The starting design is a nanobody that lies against a bacterial antirestriction protein, using its CDR loops together with one face of its framework.

Target sequence: MSCRHGTTRCRSLCDYGGLSMQYVNTCPVLNVEECDRLSFMPYLFGTDFMLAELQVYALAKKWMPGYEGGFWHFIRLPEGGGYMMPDCGRVHLVSSENWFDRTVSADAAGIILTSLAINRRLAAHHDSSNPALTRLYMLRDAQLWNHITFHPECSAIYAALD

Starting nanobody: QVQLVESGGGLVQAGGSLRLSCAASGRTLDNYIRGWFRQAPGKERESVAAISWDGATIHYADSVKGRFTISRDNSKNTVYLQMNSLKPEDTAVYYCAAKDELATDERRNGFYWGQGTQVTVSS

In silico complex, binder last:
């Protein structure tokens, strides 16, 4: 076995190298392949993608006791949009602001932290001269919330985002 | 560690041009996205332009599209921002940044920032 095309890290051009189904009764999600990571963040957050990524990490440091960094997965939603997910097992999240103190899956943690980041980045651009970016964040927020509605941990996610 | 050094800022009349440079030192920034950001007084820092390692993916803020051009010279570990048709609204401190494309978090310092260079556009 060997990679036939040495200059391409992934054979699928605007496509997904692998498809992963997570739940029988929820929308499937896609873990973004390594070769697609460079294009996913600008797709998700537009020209704000570097600042959005930093916002997620800042929220992780704030909400995850003992967080020292690590690798993050990029998850694409089939209906559009996506989120970032830490590469770890179950995640203890703590926020004194709404008295949230629960352990959730890494998937739920990623959704929570990404939703918080979208809201903060949207607020930062509220009166900006970039209406296209504002519309993008509003769309990404709506797409993520639609996914949350059907998530097995939706009650924990709702509590964290309250 | 990695240092990013901006140069080329200054005072210019509206309609003029400037070319900013951002040289990286300390180690080669293979697989890094390079970008330009700006911050005007009293405002949040905003993205201006970004370019992928291989140069194939380029992004611009809508406010600078058609006027600014980002480019990179990997042999010099340097990224450039050619700013044409400058407006007073472009007045800001301009920062360059480098971000590891593997999306690793801050302990490995996947993000580096320069100290900034002032660009002032007089009317």
């Amino acid at each position: 076995m060997s990679c036939r095309h040495g200059t391409t890290r992934c054979r699928s051009l605007c496509d997904y190298g692998g498809l992963s189904m997570q739940y029988v009764n929820t929308c499937p999600v896609l873990n973004v392949e390594e070769c697609d990571r460079l294009s996913f963040m600008p797709y998700l957050f537009g020209t704000d993608f570097m600042l959005a990524e930093l916002q997620v990490y800042a929220l992780a440091k704030k909400w995850m006791p003992g967080y020292e960094g690590g690798f993050w997965h990029f998850i694409r939603l089939p209906e559009g949009g996506g989120y970032m997910m830490p590469d770890c097992g179950r995640v203890h999240l703590v926020s004194s602001e709404n008295w949230f103190d629960r352990t959730v899956s890494a998937d739920a943690a990623g959704i929570i932290l990404t939703s918080l980041a979208i809201n903060r980045r949207l607020a930062a651009h509220h009166d900006s001269s970039n209406p296209a970016l504002t519309r993008l964040y509003m769309l990404r927020d709506a797409q993520l919330w639609n996914h949350i509605t059907f998530h097995p941990e939706c009650s924990a996610i709702y509590a964290a985002l309250d | 560690q990695v240092q990013l050094v901006e140069s080329g800022g200054g005072l210019v009349q509206a309609g003029g041009s400037l070319r900013l440079s951002c040289a990286a030192s300390g180690r080669t920034l293979d697989n890094y996205i390079r970008g330009w950001f700006r911050q005007a007084p009293g405002k949040e820092r905003e993205s201006v332009a970004a370019i992928s390692w291989d140069g194939a993916t380029i992004h611009y803020a809508d406010s600078v599209k058609g006027r600014f051009t980002i480019s990179r010279d990997n042999s010099k570990n340097t990224v450039y921002l050619q700013m044409n048709s400058l407006k007073p609204e472009d007045t800001a401190v301009y920062y360059c940044a480098a971000k590891d494309e593997l999306a690793t978090d801050e302990r490995r310092n996947g993000f580096y920032w320069g100290q900034g260079t002032q660009v002032t556009v007089s009317s």

Numbering runs sequentially along each chain, without an antibody scheme. The structures are computed, and every gain or loss in binding is a prediction rather than a measurement.

Binder I33 and A50 rest on target F49, while framework F37 and W113 between them cover target M50, L51 and L54. From CDR3, F111 lies against the same helix, and K99, E106 and R107 form salt bridges with target E53, K61 and E68, respectively. Each step changes the template, meaning the best nanobody so far.

The first step is K99S/T104L, in CDR3. K99 packs against target E53 and pairs with its charge, while T104 only grazes target Y57 and G70. In silico the variant underperforms the template by a wide margin. It cannot be placed reliably on the target. Losing the salt bridge is a plausible cause, though the bulkier leucine may contribute.

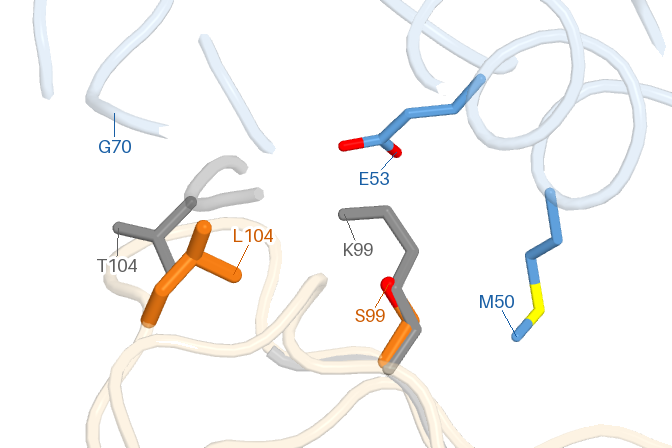
K99S/T104L laid onto the template's pose near target M50, E53 and G70, with old side chains gray, new ones orange and target residues blue. These views use one predicted model apiece and draw its polar contacts as dashes; the text counts only contacts that most of the models share.

T104S/D105G/R108I alters T104 again, along with D105, which rests on target G69, and R108, which has no steady partner. This combination underperforms in silico. Its pose is uncertain, so I can only suggest that a glycine loosens the loop.

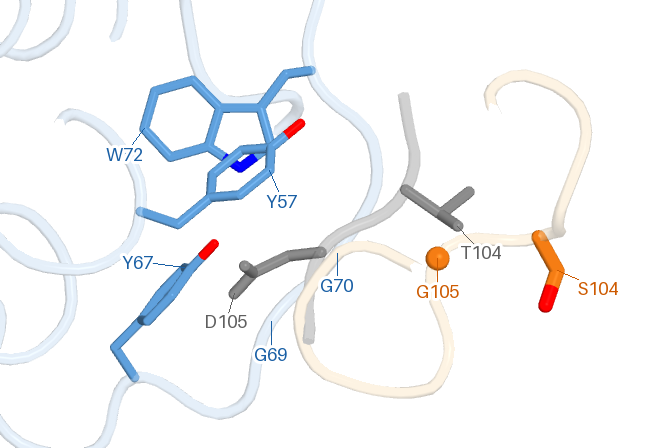
T104S and D105G laid onto the template's pose near target Y57, G69 and G70.

In A103P/R107S/F111Y, A103 brushes target E53, R107 pairs with target E68, and F111 sits among target M50, E53, L54 and Y57. The result heavily underperforms in silico, and no dependable pose emerges. A constrained backbone, a missing salt bridge or a hydroxyl in a largely nonpolar site could each be responsible.

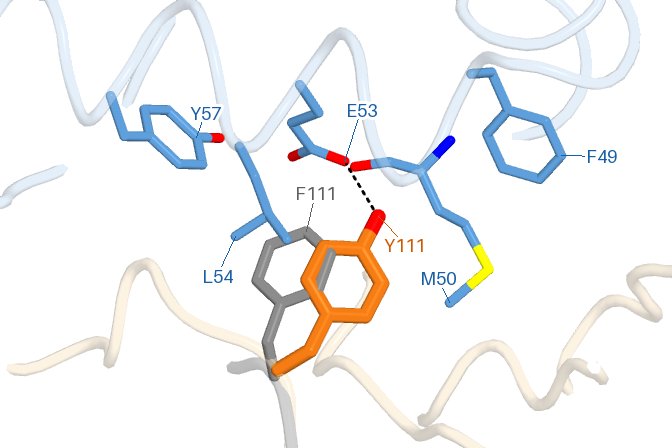
F111Y among target F49, M50, E53, L54 and Y57.

D105R reverses the charge of the residue lying on target G69. On its own it greatly underperforms the template in silico. With no trustworthy pose to inspect, I cannot tell whether the positive charge or the extra length matters more.

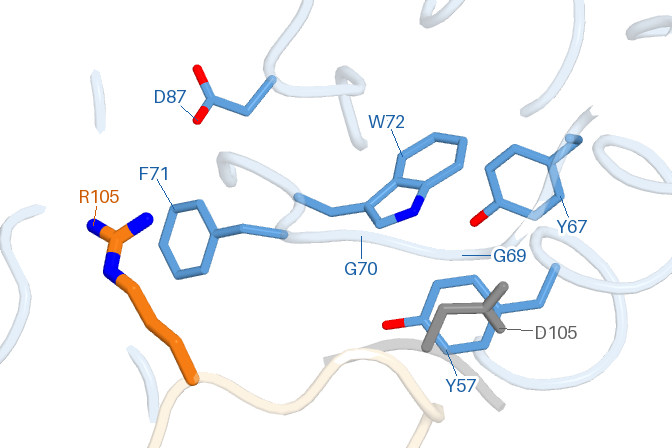
D105R laid onto the template's pose beside target G69, G70 and F71.

F111L replaces the ring that contacts target M50, E53, L54 and Y57 with a smaller, branched side chain. The variant underperforms sharply in silico and finds no settled placement. Since leucine is also nonpolar, the site probably needs the breadth and flat shape of phenylalanine.

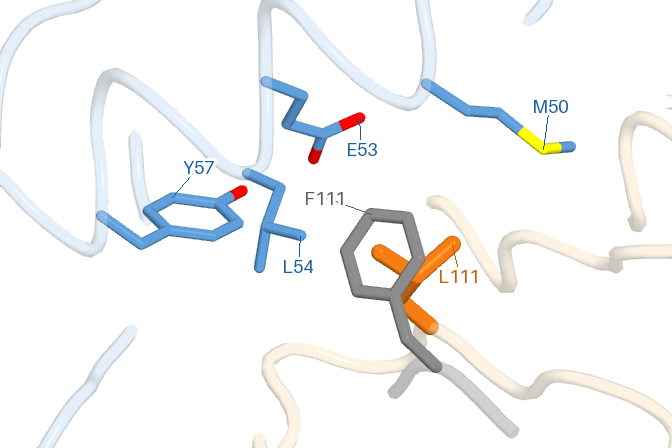
F111L with target M50, E53, L54 and Y57.

E106D shortens the CDR3 side chain that forms a salt bridge with target K61. It outperforms the template in silico and is carried forward. D106 gives up that bridge and just brushes target E68, G69 and G70. These contacts do not explain the gain, although a shorter side chain may let CDR3 settle more easily beside the target loop.

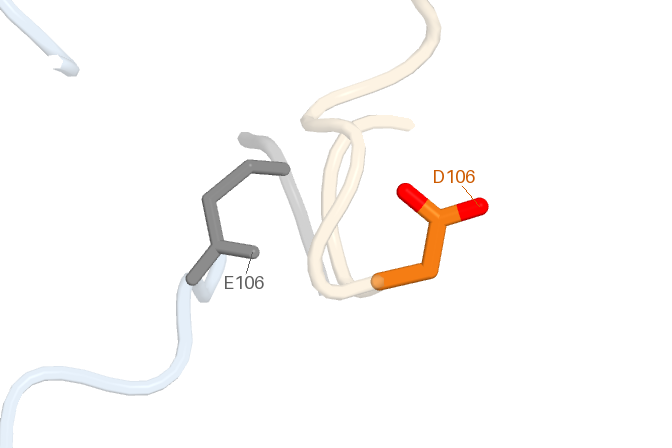
E106D with the earlier binder laid onto the new pose, and no target residue near enough to be drawn.

T28S/Y32G changes two CDR1 residues, neither in steady contact with the target. The pair outperforms in silico by a large margin and joins the template. S28 stays clear, G32 lightly touches target L38, and neighboring I33 now reaches target M50. Binder W53 leaves target L38, E101 loses its contact with target F74 and a backbone hydrogen bond to target R37, and K99 approaches the like charge of R37. Removing the tyrosine may let the binder reseat on the hydrophobic patch, but neither change is tested alone.

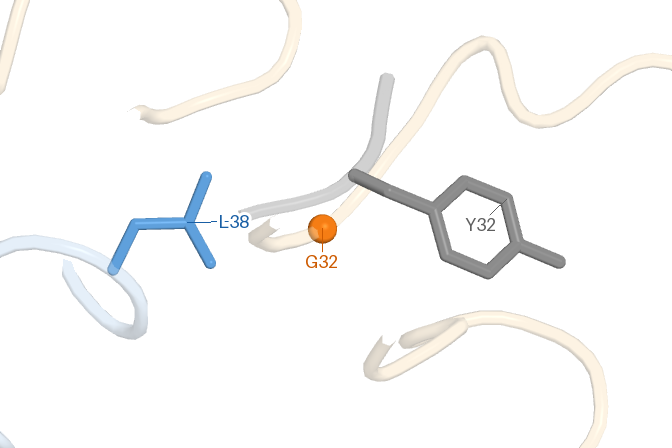
Y32G beside target L38.

D105E/D106Q lengthens two aspartates that skim the target loop around E68 and G70, and removes one charge. In silico this markedly underperforms the template. Q106 packs against target G70 and F71 and makes a main-chain hydrogen bond with G70, while E105 has no stable partner. Meanwhile binder T104 loses its own bond to G70, R107 its packing on target E68, and I33 its contact with target M50. The local gain seems to cost the wider fit.

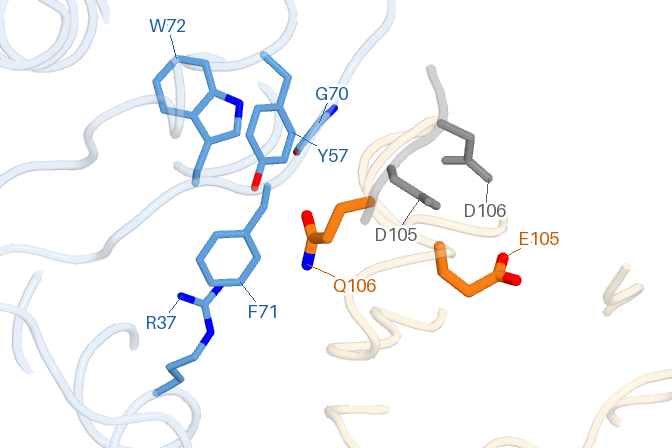
D105E/D106Q near target G70, F71 and W72, with the earlier binder laid onto the new pose.

G35R puts a long, charged side chain on a CDR1 glycine that just reaches target M50. It underperforms severely in silico, with no reliable pose. There is probably little room for arginine here, and little to compensate for burying its charge.

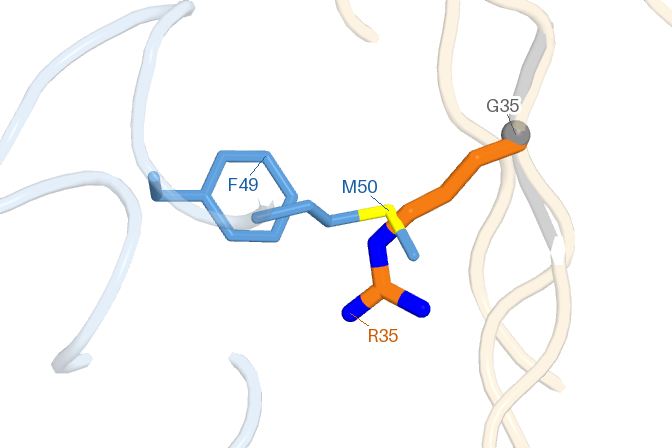
G35R laid onto the template's pose next to target F49 and M50.

I33L/A50L/T104N involves all three CDRs. I33 contacts target L38, F49 and M50, A50 rests on target F49, and T104 shares a main-chain hydrogen bond with target G70. The variant strongly underperforms in silico. L50 gains target M50 as L33 loses it, N104 trades the hydrogen bond for packing on target F71, and binder L102 meets target E34. The larger residue at 50 may crowd position 33, though the lost bond could matter as much.

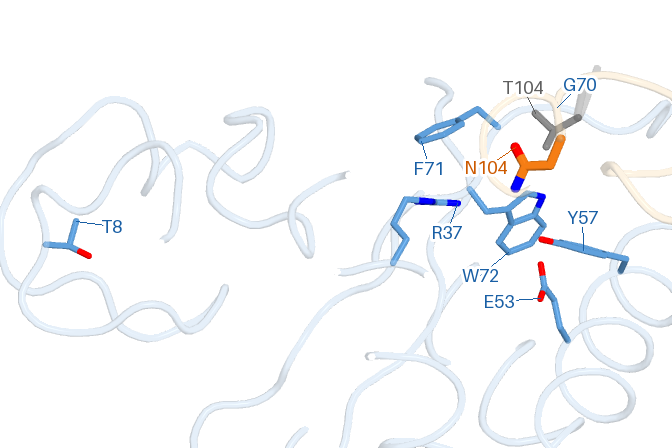
T104N near target Y57, G70, F71 and W72.

Next comes A50P/S52F/D106S, where A50 lies on target F49, S52 grazes target L38, and D106 skims target E68 to G70. In silico it underperforms by a long way. CDR2 actually packs more widely, with P50 on target F49 and M50, and F52 on target L38, P42 and F49. However, CDR3 loses the salt bridge from E101 to target R37 and the bond from T104 to target G70. The added nonpolar contact apparently does not pay for these losses.

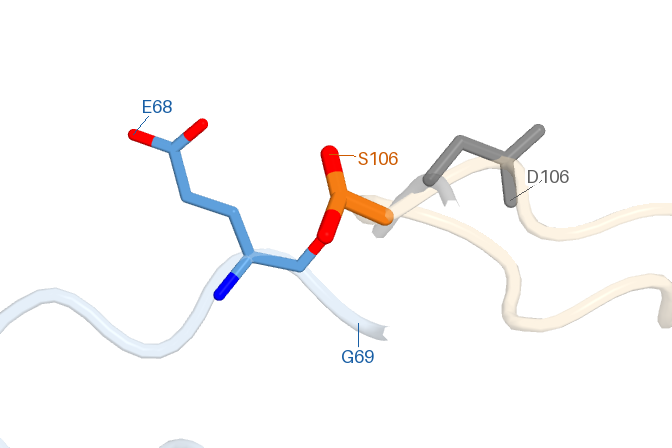
D106S beside target E68 and G69.

I33L/D105P/F111M changes I33 and F111, which both reach target M50 and its neighbors, and D105, which lightly touches target E68 and G70. This set greatly underperforms in silico, and its placement is unresolved. Losing the ring at 111 is a likely contributor, given F111L, but the effects cannot be separated.

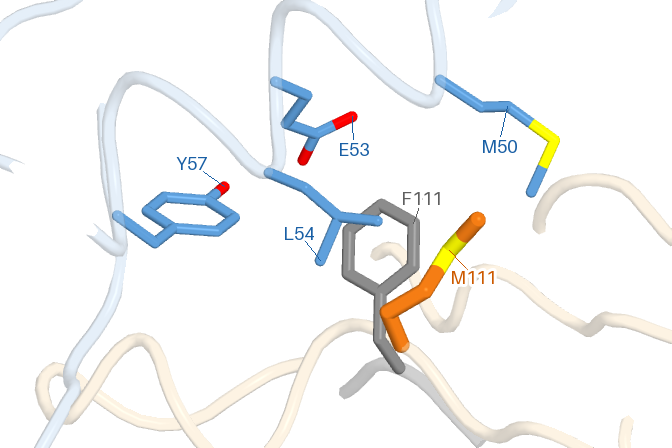
F111M laid onto the template's pose among target M50, E53, L54 and Y57.

In R34M/S52R/H59T, R34 has no steady target contact, S52 grazes target L38, and H59 by now rests on target P42 and F49. The three together outperform the template in silico and are kept. M34 remains out of contact, R52 brushes target L38 and S39, and T59 packs against target T47 and F49. Binder I58 gains target P42 and F49, while I33 lets go of target M50. A smaller residue at 59 may let this strand lie closer, though the credit belongs to the set.

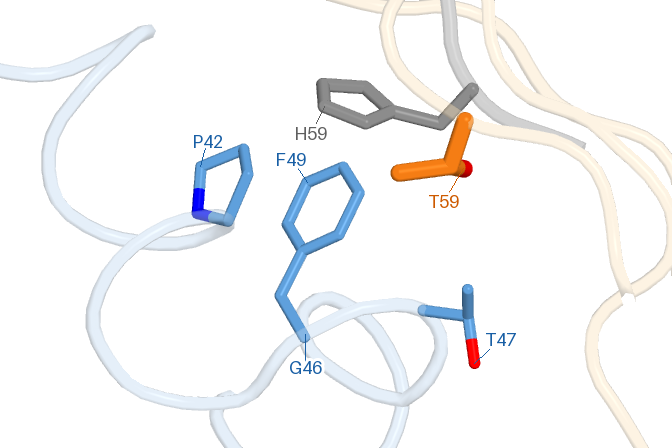
H59T with target P42, G46, T47 and F49.

R52Q removes the charge from the new arginine, which is in light contact with target L38 and S39. It underperforms in silico. Q52 packs on target L38 and hydrogen-bonds to its backbone, yet binder I58 loses target P42 and F49, and T59 loses target T47. A closer hold at 52 may draw the rest of CDR2 out of position.

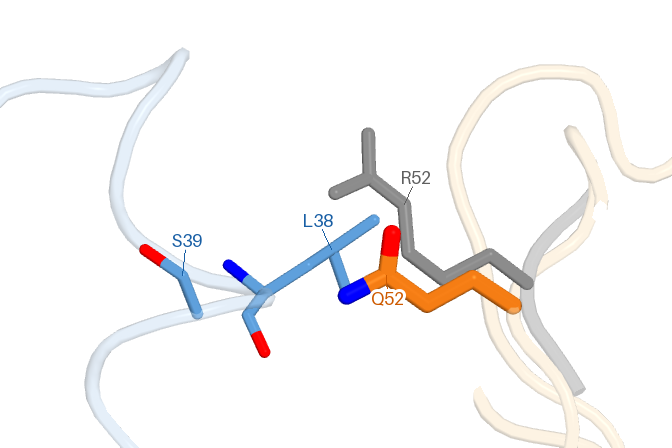
R52Q beside target L38 and S39.

D105V/F111S replaces the aspartate skimming target E68 and G70, and the ring seated on target M50, E53, L54 and Y57. The variant underperforms heavily in silico and has no credible pose. Serine would leave the ring's site largely empty, which fits the other changes at 111, although valine may add to the cost.

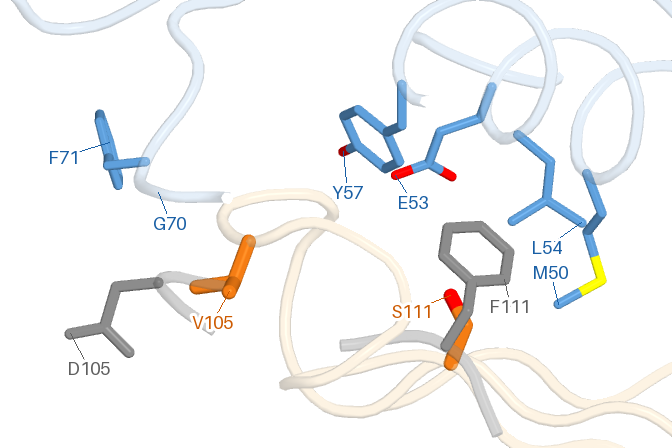
D105V/F111S with target M50, E53, L54, Y57, G70 and F71.

A97I/L102D enlarges an alanine at the base of CDR3 that only just meets target M50, and puts a charge in place of a leucine with no steady partner. In silico the pair outperforms the template and replaces it. I97 packs against target M50, while D102 stays free. Binder I33 regains M50 as F37 loses it, and I58 leaves target P42. In the framework, R45 gains a backbone hydrogen bond to target R121, and S47 switches its hydrogen bond from target T47 to D48. Filling space beside M50 is an attractive explanation, but D102 may also help.

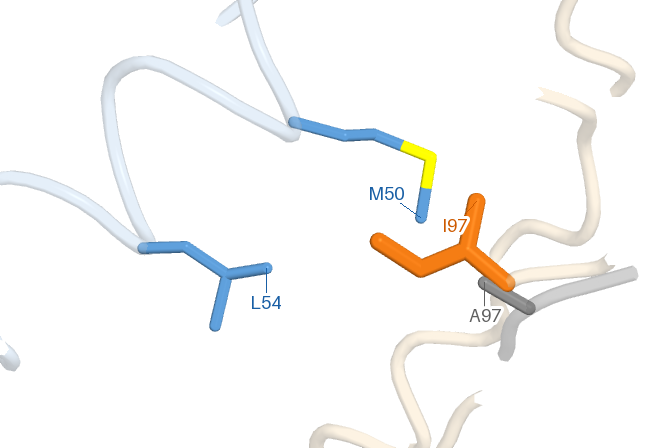
A97I next to target M50 and L54.

N109W changes a CDR3 asparagine that rests on target Y57 and hydrogen-bonds to target Y67 and the backbone of G70. It underperforms the template in silico by a wide margin. The binder adopts a different pose, with W109 on target G69 and G70 and both bonds gone. Tryptophan is probably too large to reproduce that compact polar fit.

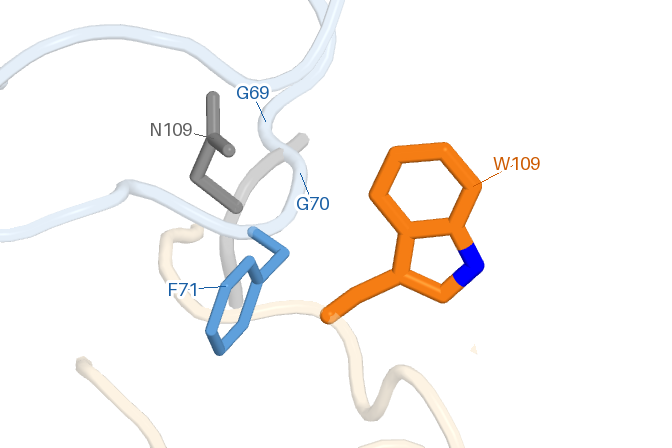
N109W near target G69, G70 and F71, with the earlier binder laid onto the new pose.

The best design overall carries T28S/Y32G/R34M/S52R/H59T/A97I/L102D/E106D. It far outperforms the starting nanobody in silico, and its interface is predicted with confidence.

Final nanobody: QVQLVESGGGLVQAGGSLRLSCAASGRSLDNGIMGWFRQAPGKERESVAAIRWDGATITYADSVKGRFTISRDNSKNTVYLQMNSLKPEDTAVYYCIAKDEDATDDRRNGFYWGQGTQVTVSS

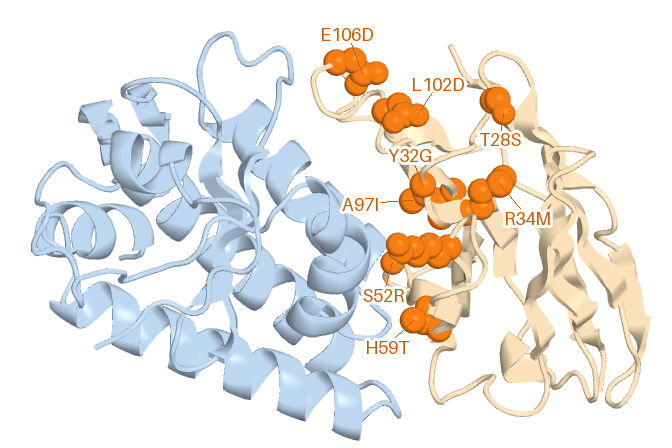
The final complex, with the target pale blue, the binder pale orange and the side chains that differ from the start as orange spheres.

The predictions favor a binder that closely covers target F49, M50, L51 and L54. That means phenylalanine at binder position 111, where even leucine fares poorly, supported by I33, I97 and framework F37 and W113. Small residues appear to suit positions 35 and 50. Arginine is preferred to glutamine at 52, while G32 and T59, like I97, are favored only as parts of combined changes.

Around this core, the predictions favor keeping the polar partnerships: binder K99 with target E53, E101 with target R37, R107 with target E68, and N109 with target Y67 and G70. Short aspartates at 105 and 106 do best among the residues tried beside the target's glycine-containing loop. The changes to avoid are arginine at 35 or 105, tryptophan at 109, loss of the ring at 111, and any local gain in contact that unseats the neighboring residues.